# Fitting a nanobody to an usher protein

How do you cover a protein surface where oily side chains, aromatic rings, glycines and a negative charge lie side by side? Nonpolar groups gain from being buried, while polar groups need partners to replace the water they lose. That is the problem posed by this site on the usher protein of Haemophilus influenzae.

Here is the target, possibly a single domain of the protein: MIDFETKRNRLVLFNLTRTNGELLPMASEAYDEQGQFVGYVVQNGVLFAGGLQQPKGTIKVSWGNGEQNQCHFDYSVNLDNATQMQQYEKVCQ

And here is our starting nanobody: QLQLVESGGGLVQAGGSMRLSCAASRNVDFFFRGWHRQAPGKQRELVAKIDDFGTDYADSVKGRFTISRDNTKNTVYLQMNSLKVEDTAVYYCAAVDIGRMRKYWGQGTQVTVSS

In silico complex, binder last:
Amino acid sequence: MIDFETKRNRLVLFNLTRTNGELLPMASEAYDEQGQFVGYVVQNGVLFAGGLQQPKGTIKVSWGNGEQNQCHFDYSVNLDNATQMQQYEKVCQ
Amino acid sequence: QLQLVESGGGLVQAGGSMRLSCAASRNVDFFFRGWHRQAPGKQRELVAKIDDFGTDYADSVKGRFTISRDNTKNTVYLQMNSLKVEDTAVYYCAAVDIGRMRKYWGQGTQVTVSS
Repeated sequence: MIDFETKRNRLVLFNLTRTNGELLPMASEAYDEQGQFVGYVVQNGVLFAGGLQQPKGTIKVSWGNGEQNQCHFDYSVNLDNATQMQQYEKVCQ
Repeated sequence: QLQLVESGGGLVQAGGSMRLSCAASRNVDFFFRGWHRQAPGKQRELVAKIDDFGTDYADSVKGRFTISRDNTKNTVYLQMNSLKVEDTAVYYCAAVDIGRMRKYWGQGTQVTVSS
């Protein structure tokens, strides 16, 4: 289990599953539409997305080379709500 | 600012061995570290990665390359054995910093495998 220091007021959690129902690999990397790193997958397919700069868009998640080792999902979140944990269920396809 | 510095690249004959090193400029908790490579005219590809849970490798290097780390020196290594001409590329070190949610890249080191 990776412990994080509490300094993120815009952390968003995405509980990800693939279309085949499998969890994403631990340490999968997430990127926004501009190719910027925005987070990573921890245990149980949970994406810690702490680098989002836009309230909506598409996130690509990658754990290796080629299209077979990546997936994506669309999101719409509130980046200004610092008092409420945001957590979403998403299928990454 | 955090910098990743690769060393150990150069020219090697096919069948030979080479060890790459990547040192971080500060003592930072990394979620994971890895090596990527980019051959002329090709996309950058993951070669190997290491985290607290294990290692993973691209199929094209399994059994020939070994990633390892020395946390006391903030350094990750790539031991490359049985090198082939197709391993010729610029090799990049990468690391993900847990605390800043950022991915860092080194400047790259050229590996050239001659026949």

All the structures and binding effects we discuss come from a structure prediction model, not from experiments. At each step, a script mutates the best design so far, the parent sequence. Numbering runs sequentially along each chain rather than by an antibody scheme, and residues are the nanobody's unless I assign them to the target.

## The CDR3 loop

We begin with Gly99Gln and Lys103His. Gly99 has no steady contact, while Lys103 forms a salt bridge with target Glu29, hydrogen-bonds to target Tyr31 and rests against target Phe37. Predicted binding is reduced, so the parent stays. The model cannot place this variant reliably. Histidine, shorter and mostly neutral, may be a poor substitute in the salt bridge, though either mutation could be responsible.

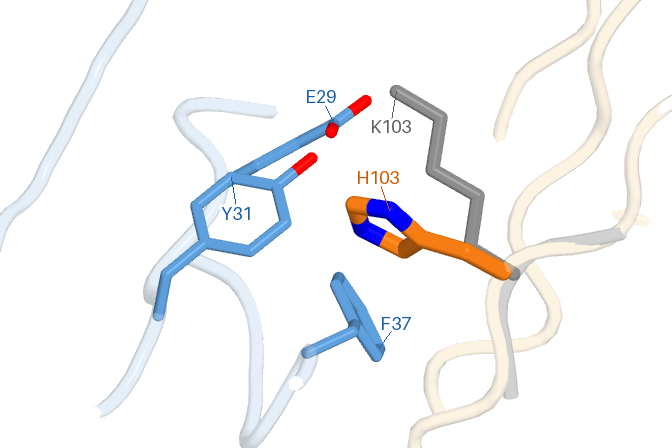
Lys103His, overlaid on the parent's pose, with the old side chain gray, the new one orange, and target Glu29, Tyr31 and Phe37 blue. Throughout, dashed lines are the polar contacts of just the one model drawn; the discussion ignores those that don't recur across predictions.

## CDR2 and the neighboring loops

Next is Ala58Tyr in CDR2, where the alanine only grazes target Asn65. Predicted binding is improved, and this becomes the parent sequence. Tyr58 lies against target Gly64 and the nanobody shifts, letting Asp59 hydrogen-bond to target Asn65 and Ile98 meet target Tyr40. Glycine leaves its backbone exposed, which probably offers the ring a flat resting place.

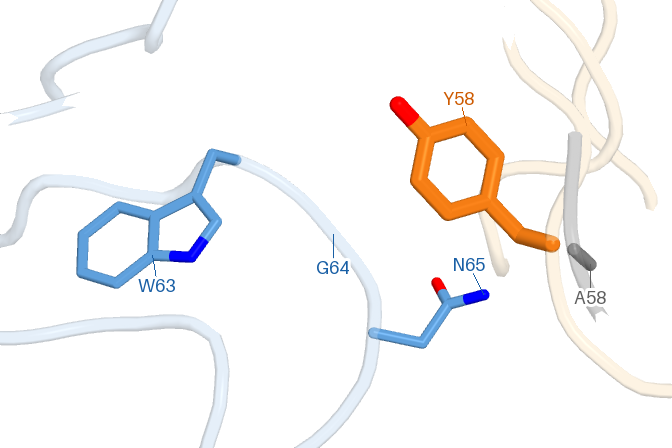
Ala58Tyr beside target Trp63, Gly64 and Asn65.

Now we combine Phe32Leu, Asp56Tyr and Ile98Leu. Phe32, in CDR1, touches target Ala27 and Tyr40, Asp56 has no stable partner, and Ile98 meets target Tyr40 through packing and a backbone hydrogen bond. The variant is predicted to bind more tightly, and we keep all three. In a shifted pose, Leu32 and Tyr56 touch target Ala27, Leu98 rests on target Tyr40, Tyr58 reaches target Trp63, and Lys49 gains a salt bridge with target Glu29. The benefit may lie in this overall reseating.

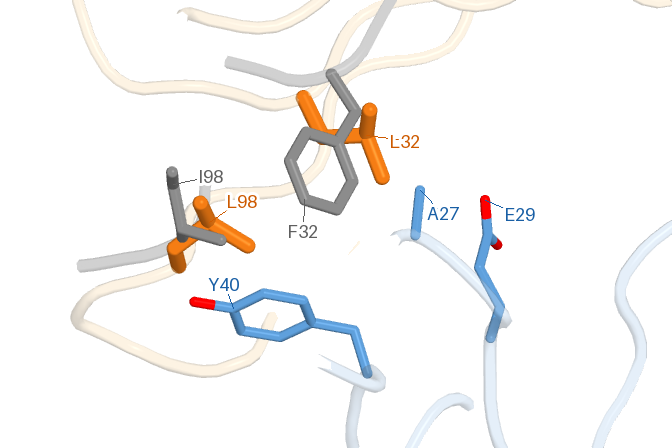
Phe32Leu and Ile98Leu with target Ala27, Glu29 and Tyr40.

Consider Tyr58Val with Met101Leu. Tyr58 covers target Trp63 and Gly64, and Met101, in CDR3, nestles among target Phe37, Tyr40, Phe48 and Gly50. Predicted binding is much weaker, and we keep neither. No reliable pose emerges, perhaps because shorter, branched side chains loosen two patches at once.

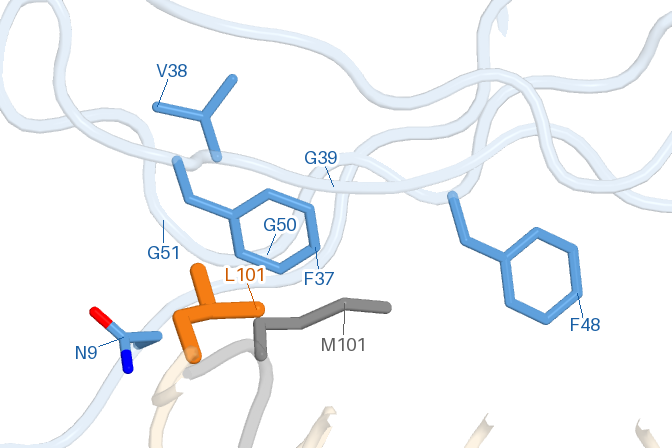
Met101Leu near target Phe37, Phe48 and Gly50.

The following step pairs Tyr56Leu with Tyr58Glu, replacing the rings that touch target Ala27 and target Trp63 and Gly64, respectively. Predicted binding is reduced, and the parent stands. Leu56 merely brushes target Trp63, Glu58 hardly reaches target Asn65, and Asp59 loses its hydrogen bond. The tyrosines seem to supply packing that this pair cannot.

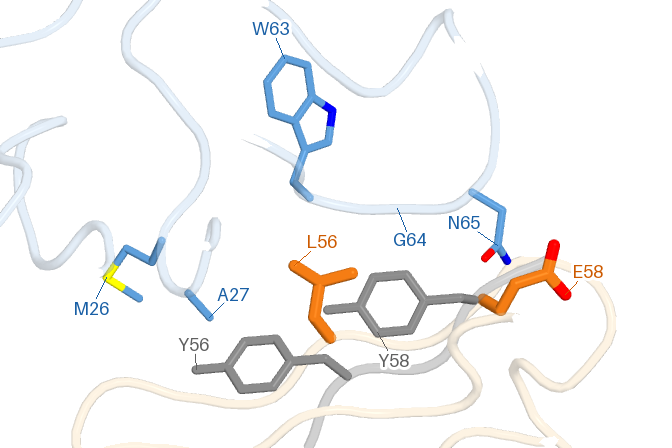
Tyr56Leu and Tyr58Glu with target Ala27, Trp63, Gly64 and Asn65.

What about Tyr58Ala with Leu98Phe? Here the old residues lie on the target's Trp63 and Gly64, and on its Tyr40. This design is predicted to bind more weakly and is set aside. Phe98 still touches target Tyr40, but Ala58 only skims target Asn65, and Tyr56 and Asp59 lose their contacts. That suggests the missing tyrosine is the cause, although the step does not isolate it.

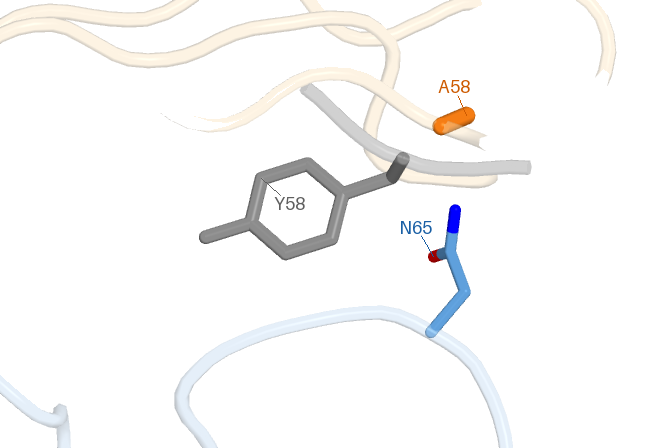
Tyr58Ala near target Asn65, with the parent overlaid on the new pose.

## Around the target's Glu29 and Phe37

Val96Trp changes a CDR3 residue that leans on target Phe37. Predicted binding is essentially unchanged, so valine stays. Tryptophan keeps that contact, presses against target Glu29 and hydrogen-bonds to target Glu29 and Tyr31. There is apparently room for bulk, but the new bonds may only repay the cost of displacing water.

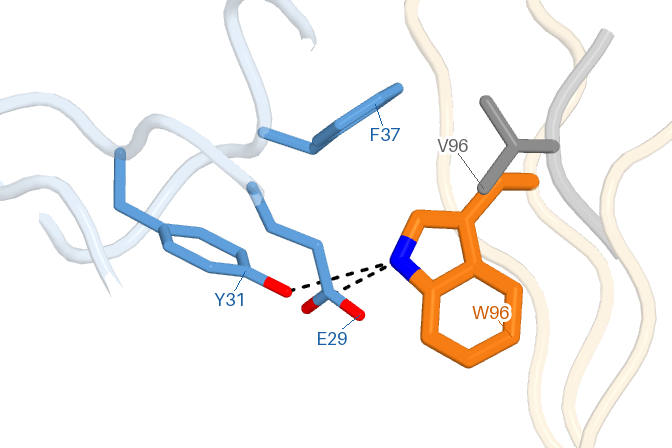
Val96Trp beside target Glu29, Tyr31 and Phe37.

Then come Met101Leu and Lys103Leu. The methionine sits in the aromatic patch around target Phe48, and the lysine engages target Glu29, Tyr31 and Phe37. Predicted binding is greatly reduced, and both are dropped. We have no trustworthy pose, but leucine cannot form the lysine's salt bridge, and packing at position 101 may suffer too.

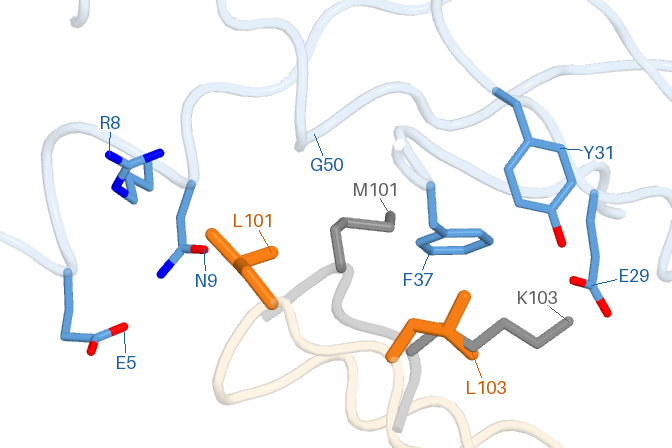
Met101Leu and Lys103Leu, overlaid on the parent's pose, with target Glu29, Tyr31, Phe37 and Gly50.

Take Leu98Tyr, Arg102Tyr and Lys103Val together. Leu98 touches target Tyr40, Arg102 lies near the like charge of target Arg8, and Lys103 pairs with target Glu29. The result is far weaker predicted binding, leaving the parent in place. The model settles on no dependable arrangement. Any relief of repulsion is plausibly outweighed by losing the salt bridge, though we cannot separate the three mutations.

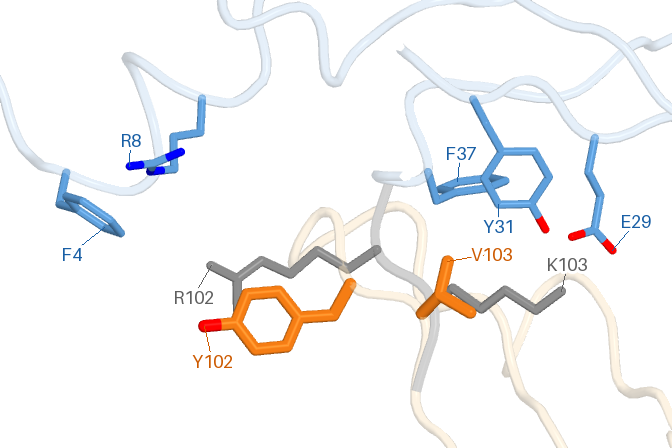
Arg102Tyr and Lys103Val, overlaid on the parent's pose, with target Arg8, Glu29, Tyr31 and Phe37.

With Val96Arg we return to the valine against target Phe37. The variant is predicted to bind much more weakly and is discarded. Its pose is uncertain, even though target Glu29 is nearby as a possible partner. Since tryptophan fits, size alone is an unlikely cause; burying another positive charge near Lys103 may be the trouble.

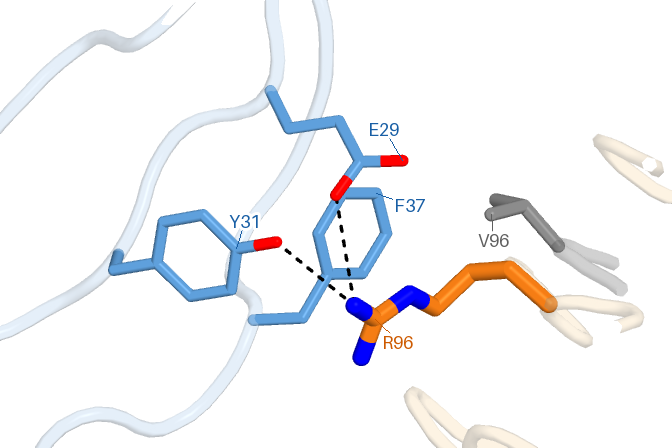
Val96Arg with target Glu29, Tyr31 and Phe37.

## Across the three loops

Next we try Leu32Phe and Tyr58His. Leu32 contacts target Ala27, while Tyr58 covers target Trp63 and Gly64. Predicted binding is sharply reduced, and the parent remains. Without a credible pose we can only speculate: phenylalanine may no longer suit the shifted interface, or histidine may cover the target loop less well.

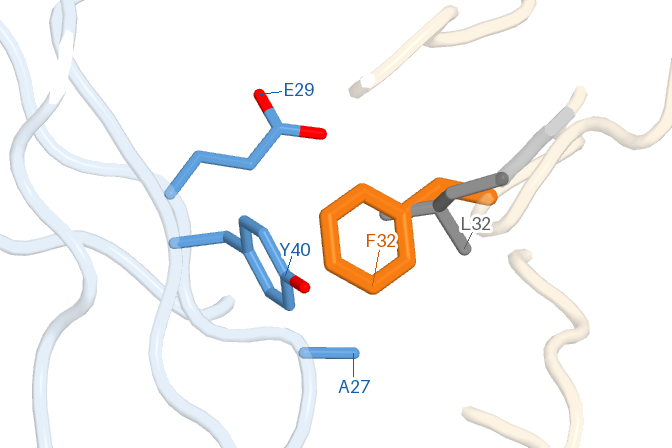
Leu32Phe near target Ala27, Glu29 and Tyr40.

Met101Phe replaces the side chain lying among target Phe37, Tyr40, Phe48 and Gly50. Predicted binding is stronger, giving us a new parent sequence. The ring settles against target Gly39, Gly50 and Gly51. Elsewhere, Phe31 gains contact with target Tyr40, and Tyr58 leaves target Trp63. A rigid, flat side chain probably suits this glycine-rich surface better than a flexible one.

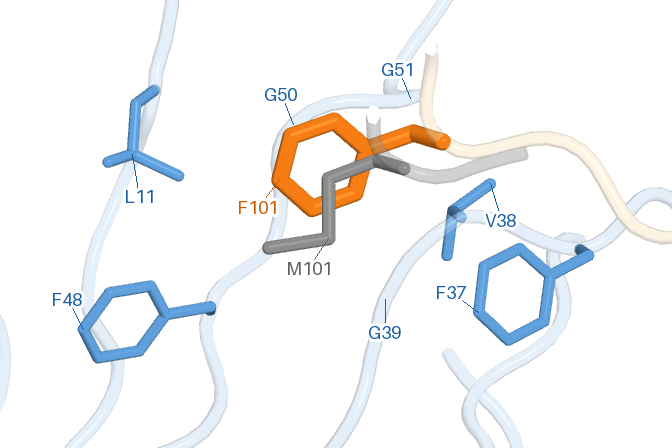
Met101Phe among target Phe37, Gly39, Phe48, Gly50 and Gly51.

In CDR2, we now make Asp51Phe and Phe53Val. Asp51 hydrogen-bonds to target Tyr40, and Phe53 rests on target Met26. Predicted binding is improved, and both carry forward. Val53 keeps the methionine contact, yet Phe51 finds no steady partner. Target Tyr40 gains a backbone hydrogen bond with Leu98 and packing from Phe101, while Asp59 loses its bond to target Asn65. The mutated residues' own contacts do not explain the gain, which may be indirect.

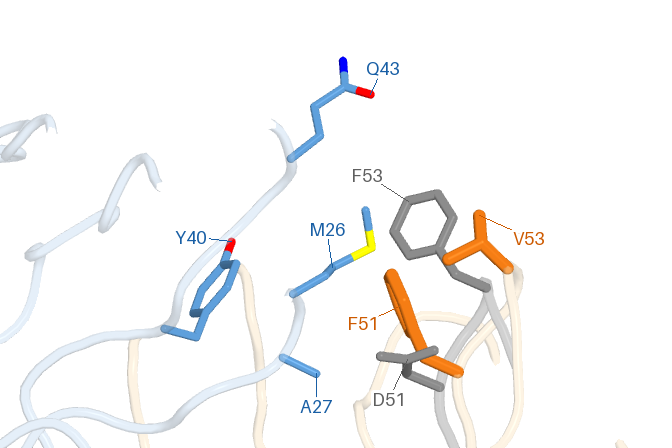
Asp51Phe and Phe53Val with target Met26, Ala27 and Tyr40.

## The base of CDR3

Our next pair is Val96Pro and Asp97Ser. Val96 touches target Phe37, and Asp97 makes no lasting contact. Predicted binding is much weaker, so neither is kept. Pro96 still meets target Phe37 and CDR2 picks up contacts, but Leu98 loses its backbone hydrogen bond to target Tyr40. That suggests a change in the shape of CDR3.

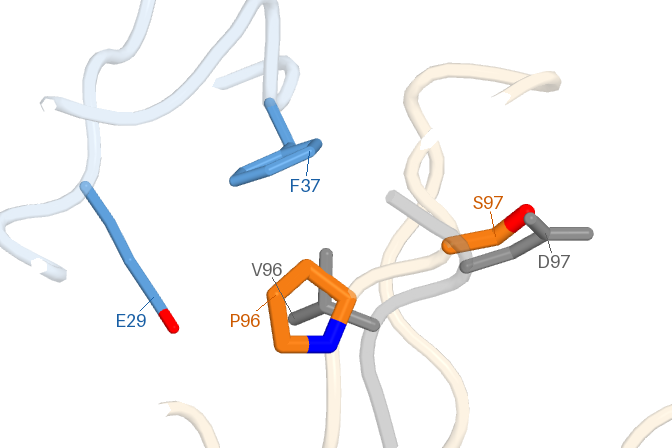
Val96Pro and Asp97Ser beside target Glu29 and Phe37.

Another step joins Val96Pro and Asp97Ser with Tyr58Ala. Val96 and Asp97 start as before, and Tyr58 by now only brushes target Asn65. Against the parent, predicted binding is greatly reduced, and we move on without them. Pro96 holds on to target Phe37, while Ala58 and Ser97 have no stable partners. The Leu98 backbone bond disappears and Phe101 leaves target Leu11, again hinting at a disturbed loop.

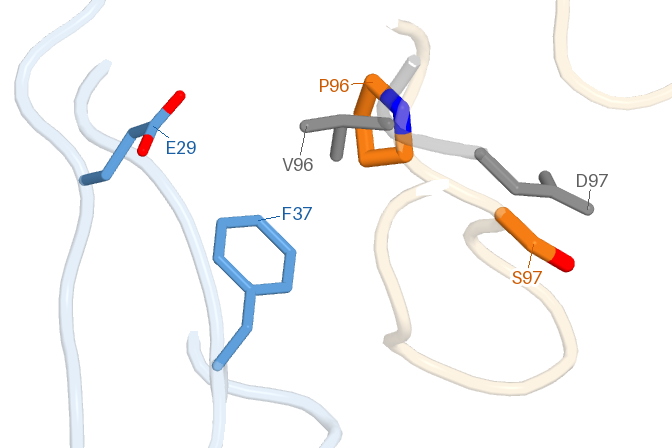
Val96Pro and Asp97Ser in the triple mutant, with target Glu29 and Phe37.

What does Val96Pro do alone, at that contact with target Phe37? It is predicted to bind far more weakly, so valine remains. Proline is therefore enough to cause a large loss. The contacts do not explain it, since Pro96 still touches target Phe37 and new packing appears elsewhere. Proline restricts the backbone and lacks an amide hydrogen, so it may strain the base of the loop.

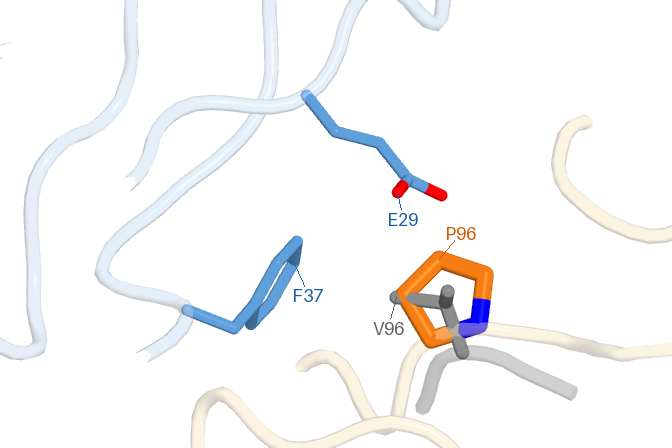
Val96Pro near target Glu29 and Phe37.

## CDR2 and CDR3 against the target's strands

Lys49Leu alters a CDR2 residue that forms a salt bridge with target Glu29 and a hydrogen bond to the backbone of target Ala27. Predicted binding is far weaker, and the lysine stays. The model finds no convincing placement. Leucine can make neither polar interaction, so these likely help to position the nanobody.

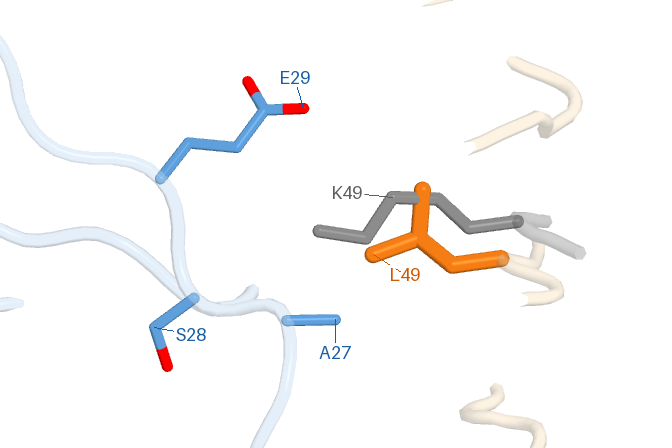
Lys49Leu with target Ala27, Ser28 and Glu29.

Now take Val96Pro with Gly99Leu, where the valine lies on target Phe37 and the glycine has no regular partner. Predicted binding is strongly reduced, and the parent holds. Pro96 keeps the contact, Leu99 finds nothing steady, and Leu98 loses its backbone bond. Phe101 trades target Leu11 and Phe48 for target Phe37 and Gly51. Proline could account for the loss by itself, so we learn little about Leu99.

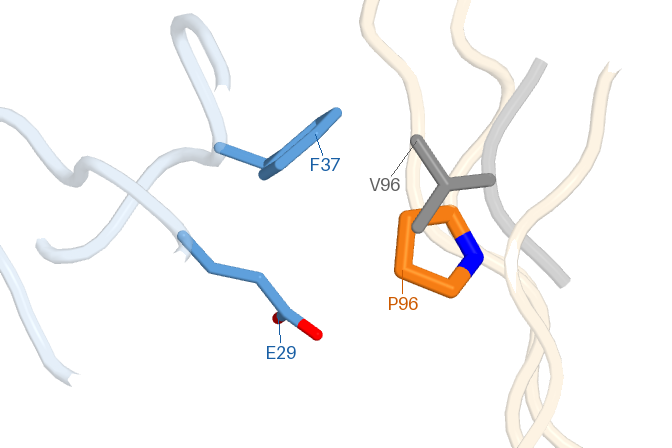
Val96Pro in the double mutant, beside target Glu29 and Phe37.

Phe101Asn changes the ring that now touches target Leu11, Tyr40, Phe48 and Gly50. This variant is predicted to bind much more weakly, and phenylalanine is retained. Asn101 reaches only target Gly51. Leu32 loses its packing on target Ala27, Lys103 its packing on target Phe37, and Leu98 its backbone bond. A small polar amide probably cannot cover this nonpolar patch, and the surrounding interface loosens.

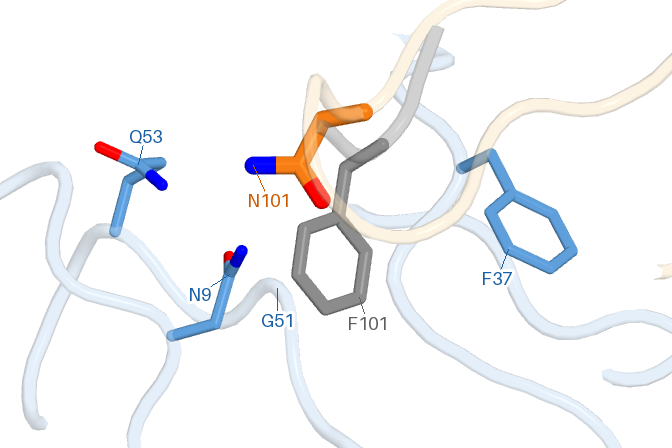
Phe101Asn near target Asn9, Phe37 and Gly51, with the parent overlaid on the new pose.

## The whole interface

The best design carries Phe32Leu, Asp51Phe, Phe53Val, Asp56Tyr, Ala58Tyr, Ile98Leu and Met101Phe. Its predicted binding is far stronger than that of the starting nanobody, and its interface is modelled with confidence.

Here is its sequence: QLQLVESGGGLVQAGGSMRLSCAASRNVDFFLRGWHRQAPGKQRELVAKIFDVGTYYYDSVKGRFTISRDNTKNTVYLQMNSLKVEDTAVYYCAAVDLGRFRKYWGQGTQVTVSS

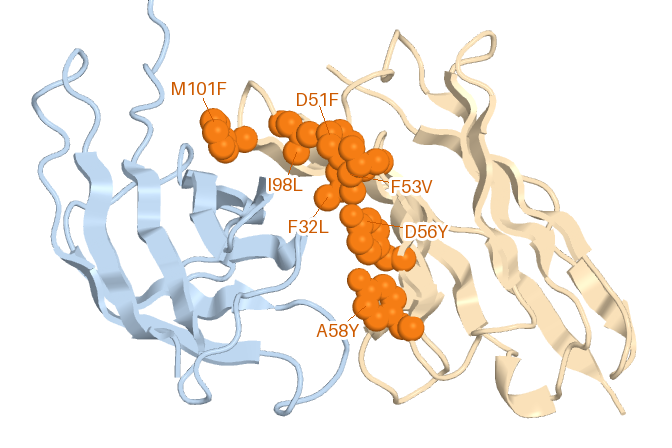
The whole final complex, with the target pale blue, the nanobody pale orange, and side chains that differ from the start as orange spheres.

So what does this target want? The predictions favor a flat, nonpolar ring at binder position 101, against target Leu11, Tyr40, Phe48 and Gly50. They favor lysines at 49 and 103 to pair with target Glu29, although only Lys49 is tested alone. Around these, the preferred design places aliphatic side chains: Leu32 on target Ala27, Val53 on target Met26, Val96 on target Phe37, and Leu98 on target Tyr40, where it also makes a backbone hydrogen bond. Tyrosine at 58 is favored too, though its direct contact fades in later designs.

The predictions argue against removing either lysine, putting a small polar residue at 101, or placing proline or arginine at 96. Extra contacts alone do not guarantee tighter predicted binding. The favored binder covers the target's nonpolar surface, gives its glutamate charged partners, and appears to keep the shape of CDR3 intact.